# Reading a minibinder interface on molybdopterin synthase

The starting design is a 64-residue minibinder modelled against the catalytic subunit of molybdopterin synthase from Thermosulfidibacter takaii. All structures and outcomes here come from computation, and none has been measured.

Target: MITSVDRLIQEVTHSSDLDNLGMILIHKGIVRGKSRSGESIKALEVRCDPEKIEELEQQFSTHPGIEFVKVIVNTGKLQVGDEIMSIVVAGRFREDVIPTFQKLLELVKQNIEEKEIT

Starting binder: GEEEAEELAEELQELLEESADPDFRDILIAYDFYLGEDGRPRVLVFENDGDPENNEARLVAVYQ

The binder's first strand runs along a target strand, with R25, I27, I29, Y31 and the following F33 making backbone hydrogen bonds to target I30, K28, I26, I24 and G22. Its first helix lies against the target helix carrying R94, I98, F101, L105 and K109. The loop between the binder's helix and strand brings D21 and D23 close to target E114.

Each variant is compared with the baseline, the best design so far. Residues belong to the binder unless marked as the target's.

## 1. D21E

Loop residue D21 sits near the like charge of target E114. With glutamate in its place, predicted affinity is lower, so the starting design remains the baseline. The longer side chain reaches target K109 but stays close to E114. Repulsion probably persists, though the contacts do not clearly explain the decline.

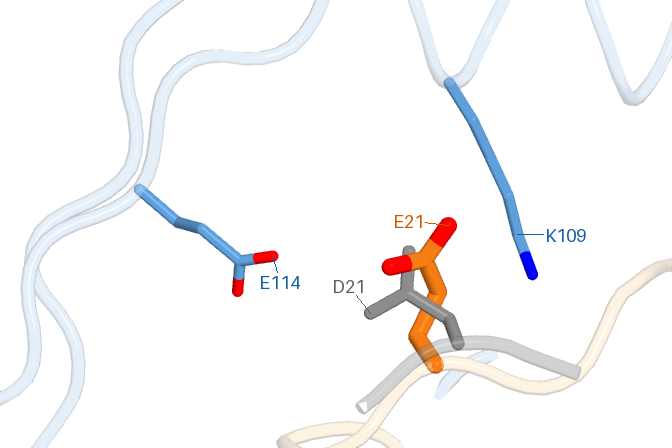
D21E near target K109 and E114, with the old side chain gray, the new one orange and target residues blue. These views use one predicted model apiece and draw its polar contacts as dashes; the text follows the consensus of the predictions, so the two can differ.

## 2. L12A/D21T/I27V/A30S

L12 grazes target L25 and I98, D21 neighbors target E114, I27 pairs with the backbone of target K28, and A30 brushes target I24 and L25. The variant is far less likely to bind, by the model, and is dropped. It has no reliable placement on the target. Trimming L12 and I27 while making position 30 polar may weaken hydrophobic packing, but the substitutions cannot be judged separately.

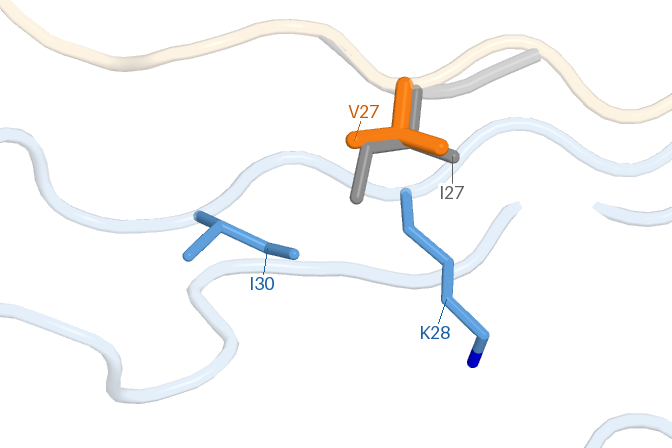
I27V beside target K28 and I30.

## 3. D26Y/A30W/F33M

D26 hydrogen-bonds to target H27 and forms a salt bridge with target K109. A30 lies lightly against the target strand, and F33 contacts target G22 and I24. Together the substitutions are expected to hurt badly, and none is kept. The model cannot settle on a bound arrangement. Plausibly, large rings at 26 and 30 crowd the paired strands.

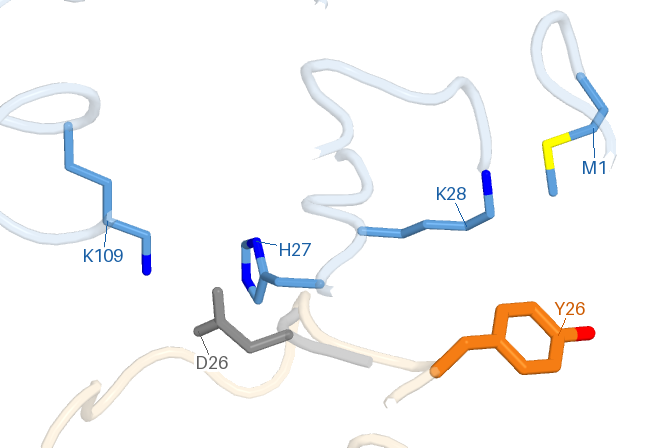
D26Y laid onto the earlier design's pose, with target H27, K28 and K109.

## 4. D32E

D32, at the end of the binder strand, forms a salt bridge with target R94. The glutamate variant scores about level with the baseline and is not adopted. E32 keeps the bridge, and E4 gains a backbone hydrogen bond with the same arginine. A long, flexible arginine can probably accommodate either acid.

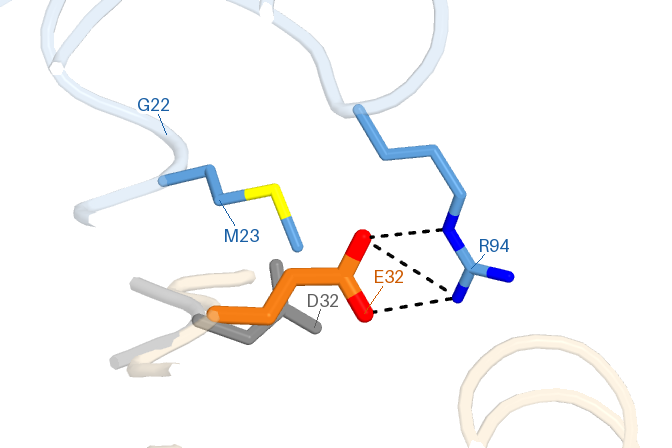
D32E with target G22, M23 and R94.

## 5. E11S/A20D/L28S

E11 bridges to target R94 and rests on target I98, A20 skims target R36 and K109, and L28 lies against target F101. This variant is expected to be a much weaker binder and is discarded. No dependable complex emerges. Serine at 28 would remove a hydrophobic partner for target F101, and A20D adds acid to an already acidic loop; either could contribute.

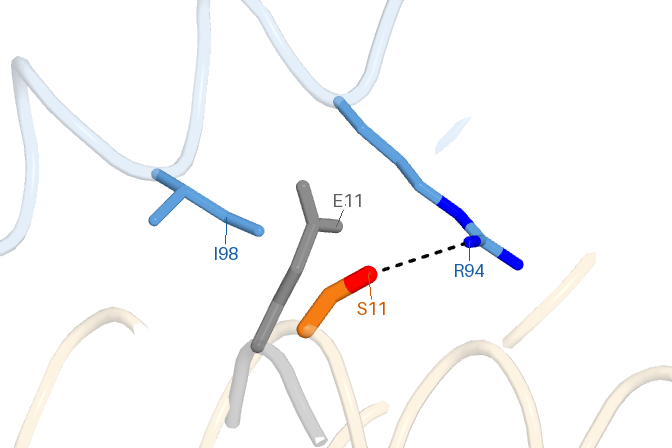
E11S beside target R94 and I98.

## 6. L15N/D23E/F24Y

L15 touches target F101, D23 lies near target E114 and E116, and F24 nestles among target G29, I84, M85 and K109. Predicted affinity is essentially unchanged, as is the baseline. Y24 retains the ring's contacts and hydrogen-bonds to target E114, while E23 forms a salt bridge with target R36. N15 leaves target F101 for I98 and Q102, so gains and losses may cancel.

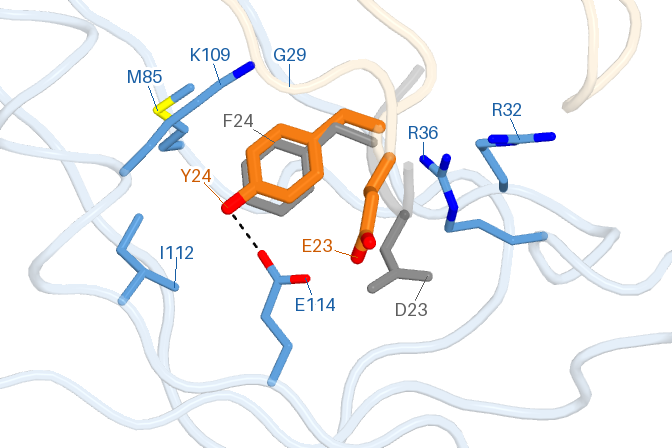
F24Y and D23E, with target residues including R36, M85, K109 and E114.

## 7. F24E

The ring of F24, at the start of the binder strand, contacts target G29, I84, M85 and K109. Replacing it with glutamate scores far above the starting design, and this variant becomes the baseline.

E24 still touches target I84 and forms a salt bridge with target K109, despite lying near E114. Elsewhere, L12 settles against target L25 and I98, and F33 reaches target L21. Those distant gains suggest that shedding the bulky ring lets the whole binder seat better, with the bridge a possible bonus.

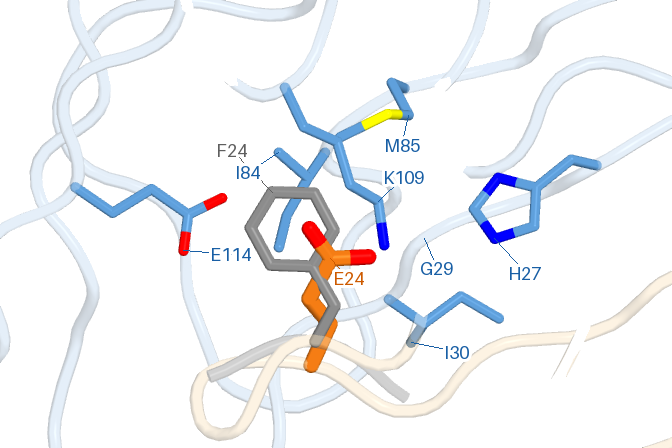
F24E among target residues including I84, M85, K109 and E114.

## 8. L16I/D23S/L28H

L16 grazes target H27, D23 sits near target E114 and E116, and L28 meets target F101. The combination is expected to hurt, so the baseline stands. S23 touches target R36, and H28 hydrogen-bonds to target H27 while still reaching F101. However, L12 loses target L25 and I98, and S19 loses target L105. Looser helix packing may outweigh the new polar contacts.

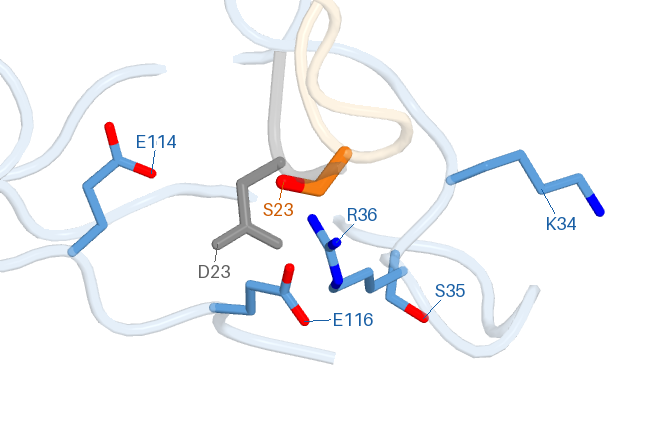
D23S with target K34, S35, R36, E114 and E116.

## 9. L16I/E24I/I29E

L16 is marginal to the interface, E24 bridges to target K109, and I29 contacts target V5 while pairing with the backbone of target I26. By the model, this variant is much less likely to bind, and it is set aside. Its position on the target is uncertain. One suspect is I29E, which puts a charge against a hydrophobic surface, although E24I also gives up its salt bridge.

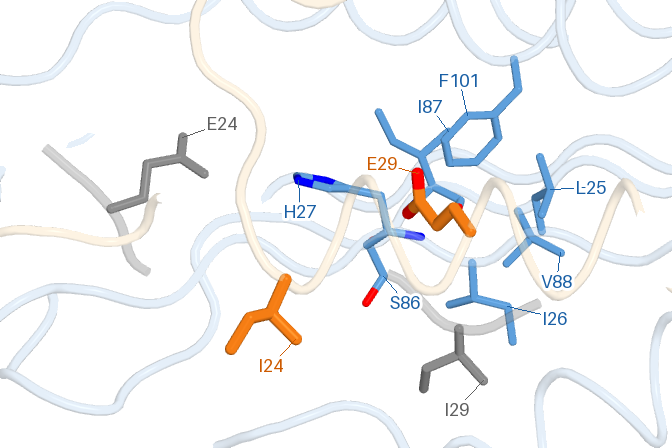
E24I and I29E laid onto the earlier design's pose, with target residues including L25, I26, H27 and F101.

## 10. L8I/I27M/Y31L/G50S

L8 contacts target M23 and R94, I27 touches target I30, Y31 covers target V5, I9 and I24, and G50 brushes target R32. The variant scores far below the baseline and is rejected. Backbone pairing at 27 and 31 survives, but I8 loses target M23, L31 loses target V5, and L12 slips off target I98. E7 and E11 gain salt bridges to target R94, which apparently cannot make up for thinner hydrophobic coverage.

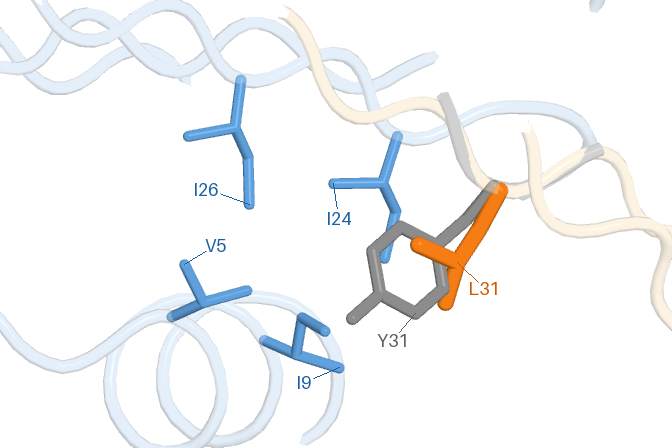
Y31L against target V5, I9, I24 and I26.

## 11. E11R/D26E/F33Y

In the baseline, E11 rests on target I98, D26 engages target H27 and K109, and F33 contacts target L21, G22 and I24. Predicted affinity is higher, and all three substitutions enter the baseline.

The new residues keep largely the same partners. E4 gains a salt bridge with target R94, while E24 loses its bridge to target K109, so that particular pairing appears dispensable. The contacts do not reveal which substitution helps.

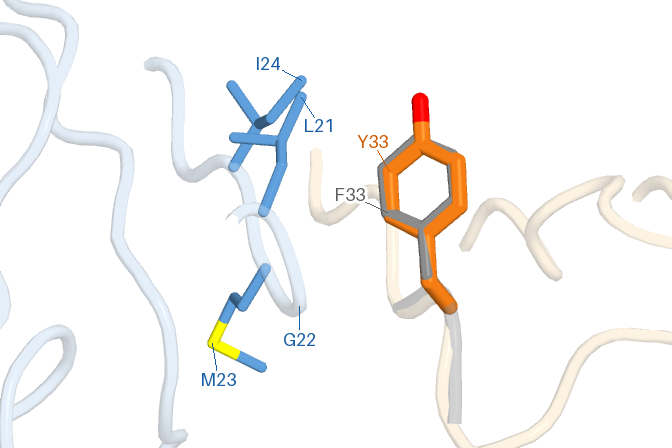
F33Y with target L21, G22, M23 and I24.

## 12. L15M/E26W/I27N/A30F

L15 touches target F101 and Q102, E26 engages target H27 and K109, I27 lies against target I30, and A30 skims target I24 and L25. A far weaker binder is expected, and the baseline is retained. The model finds no convincing way to dock it. As in variant 3, aromatic residues occupy both 26 and 30, which again suggests crowding without isolating either position.

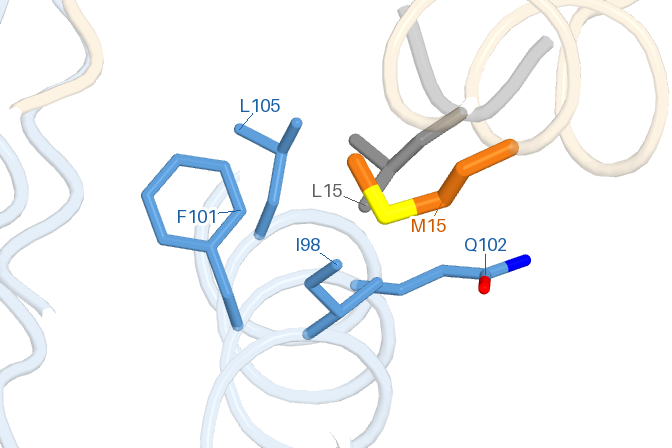
L15M beside target I98, F101, Q102 and L105.

## 13. R11E/D23G/E24M/Y34D

R11 touches target I98, D23 neighbors target E116, and E24 contacts target I84 and E114. Y34 lies against target G22, F93 and R94 and hydrogen-bonds to the backbone of target R92. The variant is about as likely to bind as the baseline, by the model, and does not replace it.

M24 fits against target G29, I84 and M85, so position 24 evidently need not be acidic. D34 gives up nearly all of the tyrosine's contacts. Removing two acids near the target's glutamates may offset that loss.

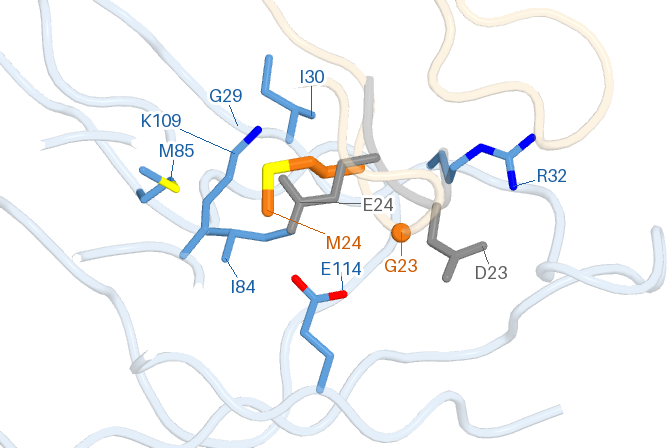
E24M and D23G, with target residues including R32, I84, M85 and E114.

## 14. E18M/A20S/E26A/D32H

E18 hydrogen-bonds to target Q102, A20 grazes target K109, E26 bridges to that lysine, and D32 bridges to target R94. Predicted affinity falls sharply, and nothing is carried forward. A26 scarcely reaches the target, H32 hydrogen-bonds to the backbone of target G22 instead, and E4 also loses target R94. Although E24 regains target K109, the combined loss of polar anchors is a likely cause.

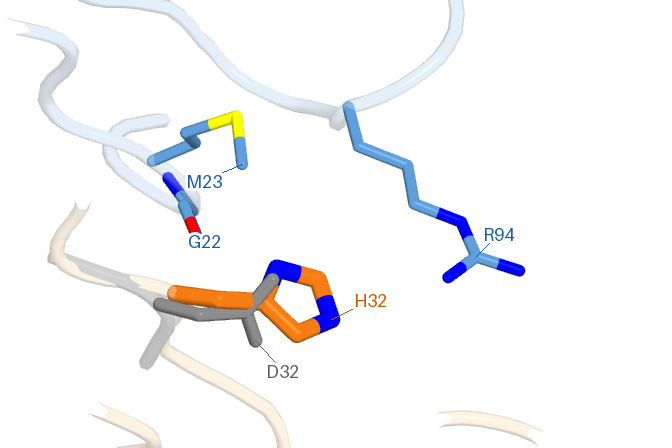
D32H with target G22, M23 and R94.

## 15. S19R/R25E/Y34L/L35F

S19 contacts target L105 and K109, R25 touches target I30 and R32, Y34 lies along target R92 to R94, and L35 brushes target R94. The variant scores below the baseline and is not kept. R19 gains a salt bridge with target E106, but E25 retains only its backbone bond to target I30, L34 makes glancing contact, and E4 loses target R94. These losses may add up to more than the new bridge provides.

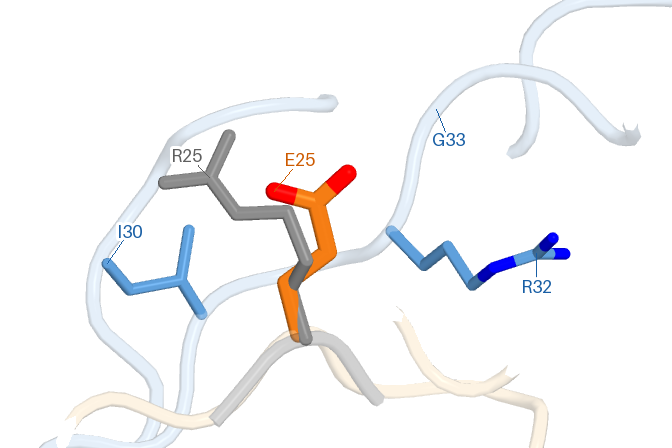
R25E beside target I30, R32 and G33.

## 16. L15F/P22A/E26Q/I27F

L15 meets target F101 and Q102, P22 contacts target R32 and R36, E26 engages target H27 and K109, and I27 touches target I30. The set is expected neither to help nor to hurt appreciably, leaving the baseline in place. F15 extends to target L105, while A22 and F27 keep their predecessors' contacts. Q26 hydrogen-bonds to target H27 but gives up the salt bridge. D21 and E24 now pair with target K109, probably compensating.

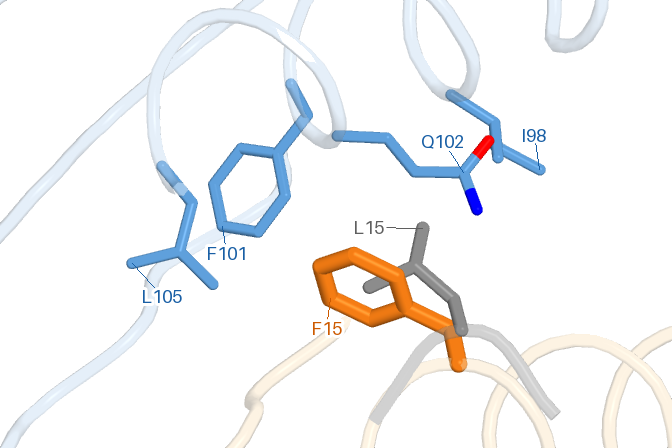
L15F against target I98, F101, Q102 and L105.

## 17. Q13I/D23R/N48T/G50P

Q13 and N48 have no lasting target contact, D23 lies near the like charge of target E116, and G50 grazes target R32. This variant is expected to be a stronger binder and becomes the baseline.

R23 forms a salt bridge with target E114, hydrogen-bonds to its backbone and touches target E116. P50 and E24 gain backbone hydrogen bonds with target R32, while I13 remains off the interface. Turning repulsion into attraction is a plausible explanation, but proline may also steady its loop, and no variant separates the two.

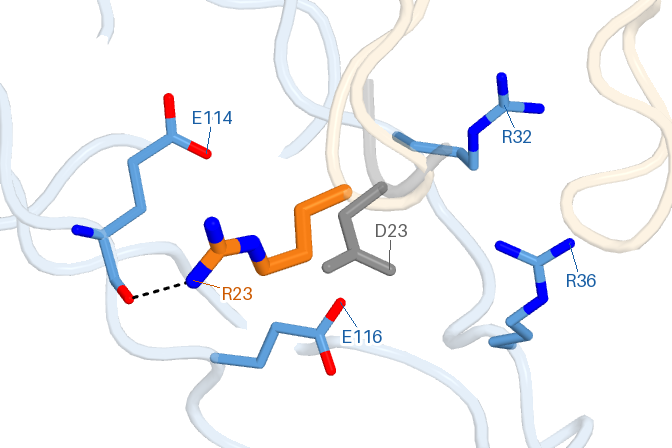
D23R with target R32, R36, E114 and E116.

## 18. R11Q

R11 now rests on target I98 and hydrogen-bonds to target Q102. With glutamine, predicted affinity hardly moves, so arginine stays. Q11 keeps the I98 contact and loses the hydrogen bond, suggesting that neither this bond nor the positive charge matters much.

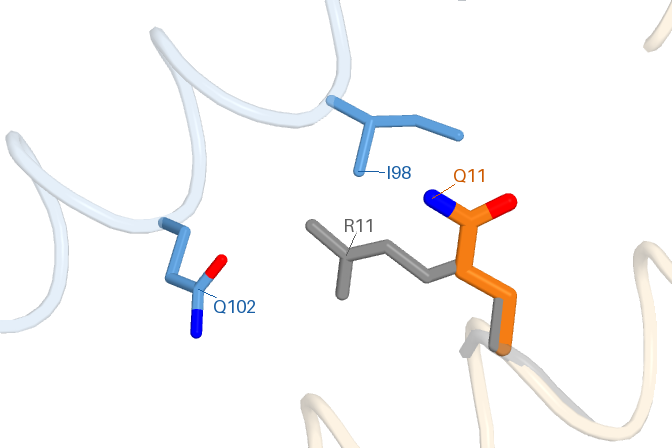
R11Q beside target I98 and Q102.

## The final design

The best design is variant 17, which carries E11R/Q13I/D23R/F24E/D26E/F33Y/N48T/G50P. It scores far above the starting design, and its interface is predicted with confidence.

Final binder: GEEEAEELAERLIELLEESADPREREILIAYDYYLGEDGRPRVLVFETDPDPENNEARLVAVYQ

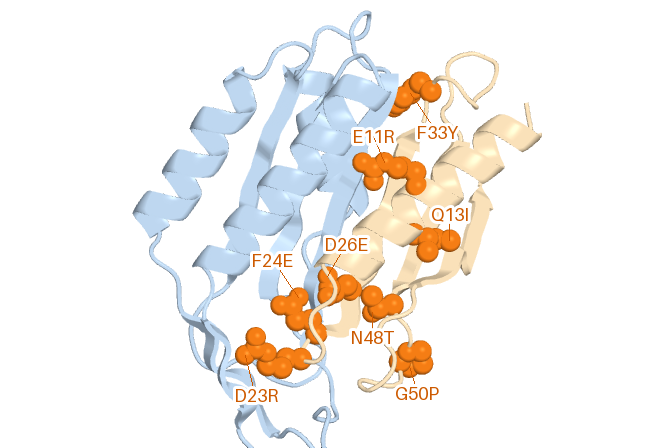
The whole final complex, with the target pale blue, the binder pale orange and side chains that differ from the start as orange spheres.

## What this target wants

The predictions favor a binder strand paired with the target's stretch from G22 to I30, backed by hydrophobic side chains. I29 and Y31 cover the patch around target V5, I9 and I24, while an aromatic residue at 33 reaches target L21. L8, L12, L15 and L28 meet target M23, L25, I98 and F101. Position 11 accepts several long polar side chains.

Around this core, the predictions favor complementary charges: acids at 4 and 32 for target R94, an acid at 26 or nearby for target K109, and arginine at 23 for target E114. Position 24 fares better with a flexible glutamate than with phenylalanine, the clearest single-substitution gain, and methionine also appears tolerated.

The changes to avoid are large rings at 26 and 30, polar residues at 28 and 29, reduced hydrophobic coverage at 8 and 31, and the loss of several polar anchors at once. These cautions come from combined substitutions, so they are less certain for any single position.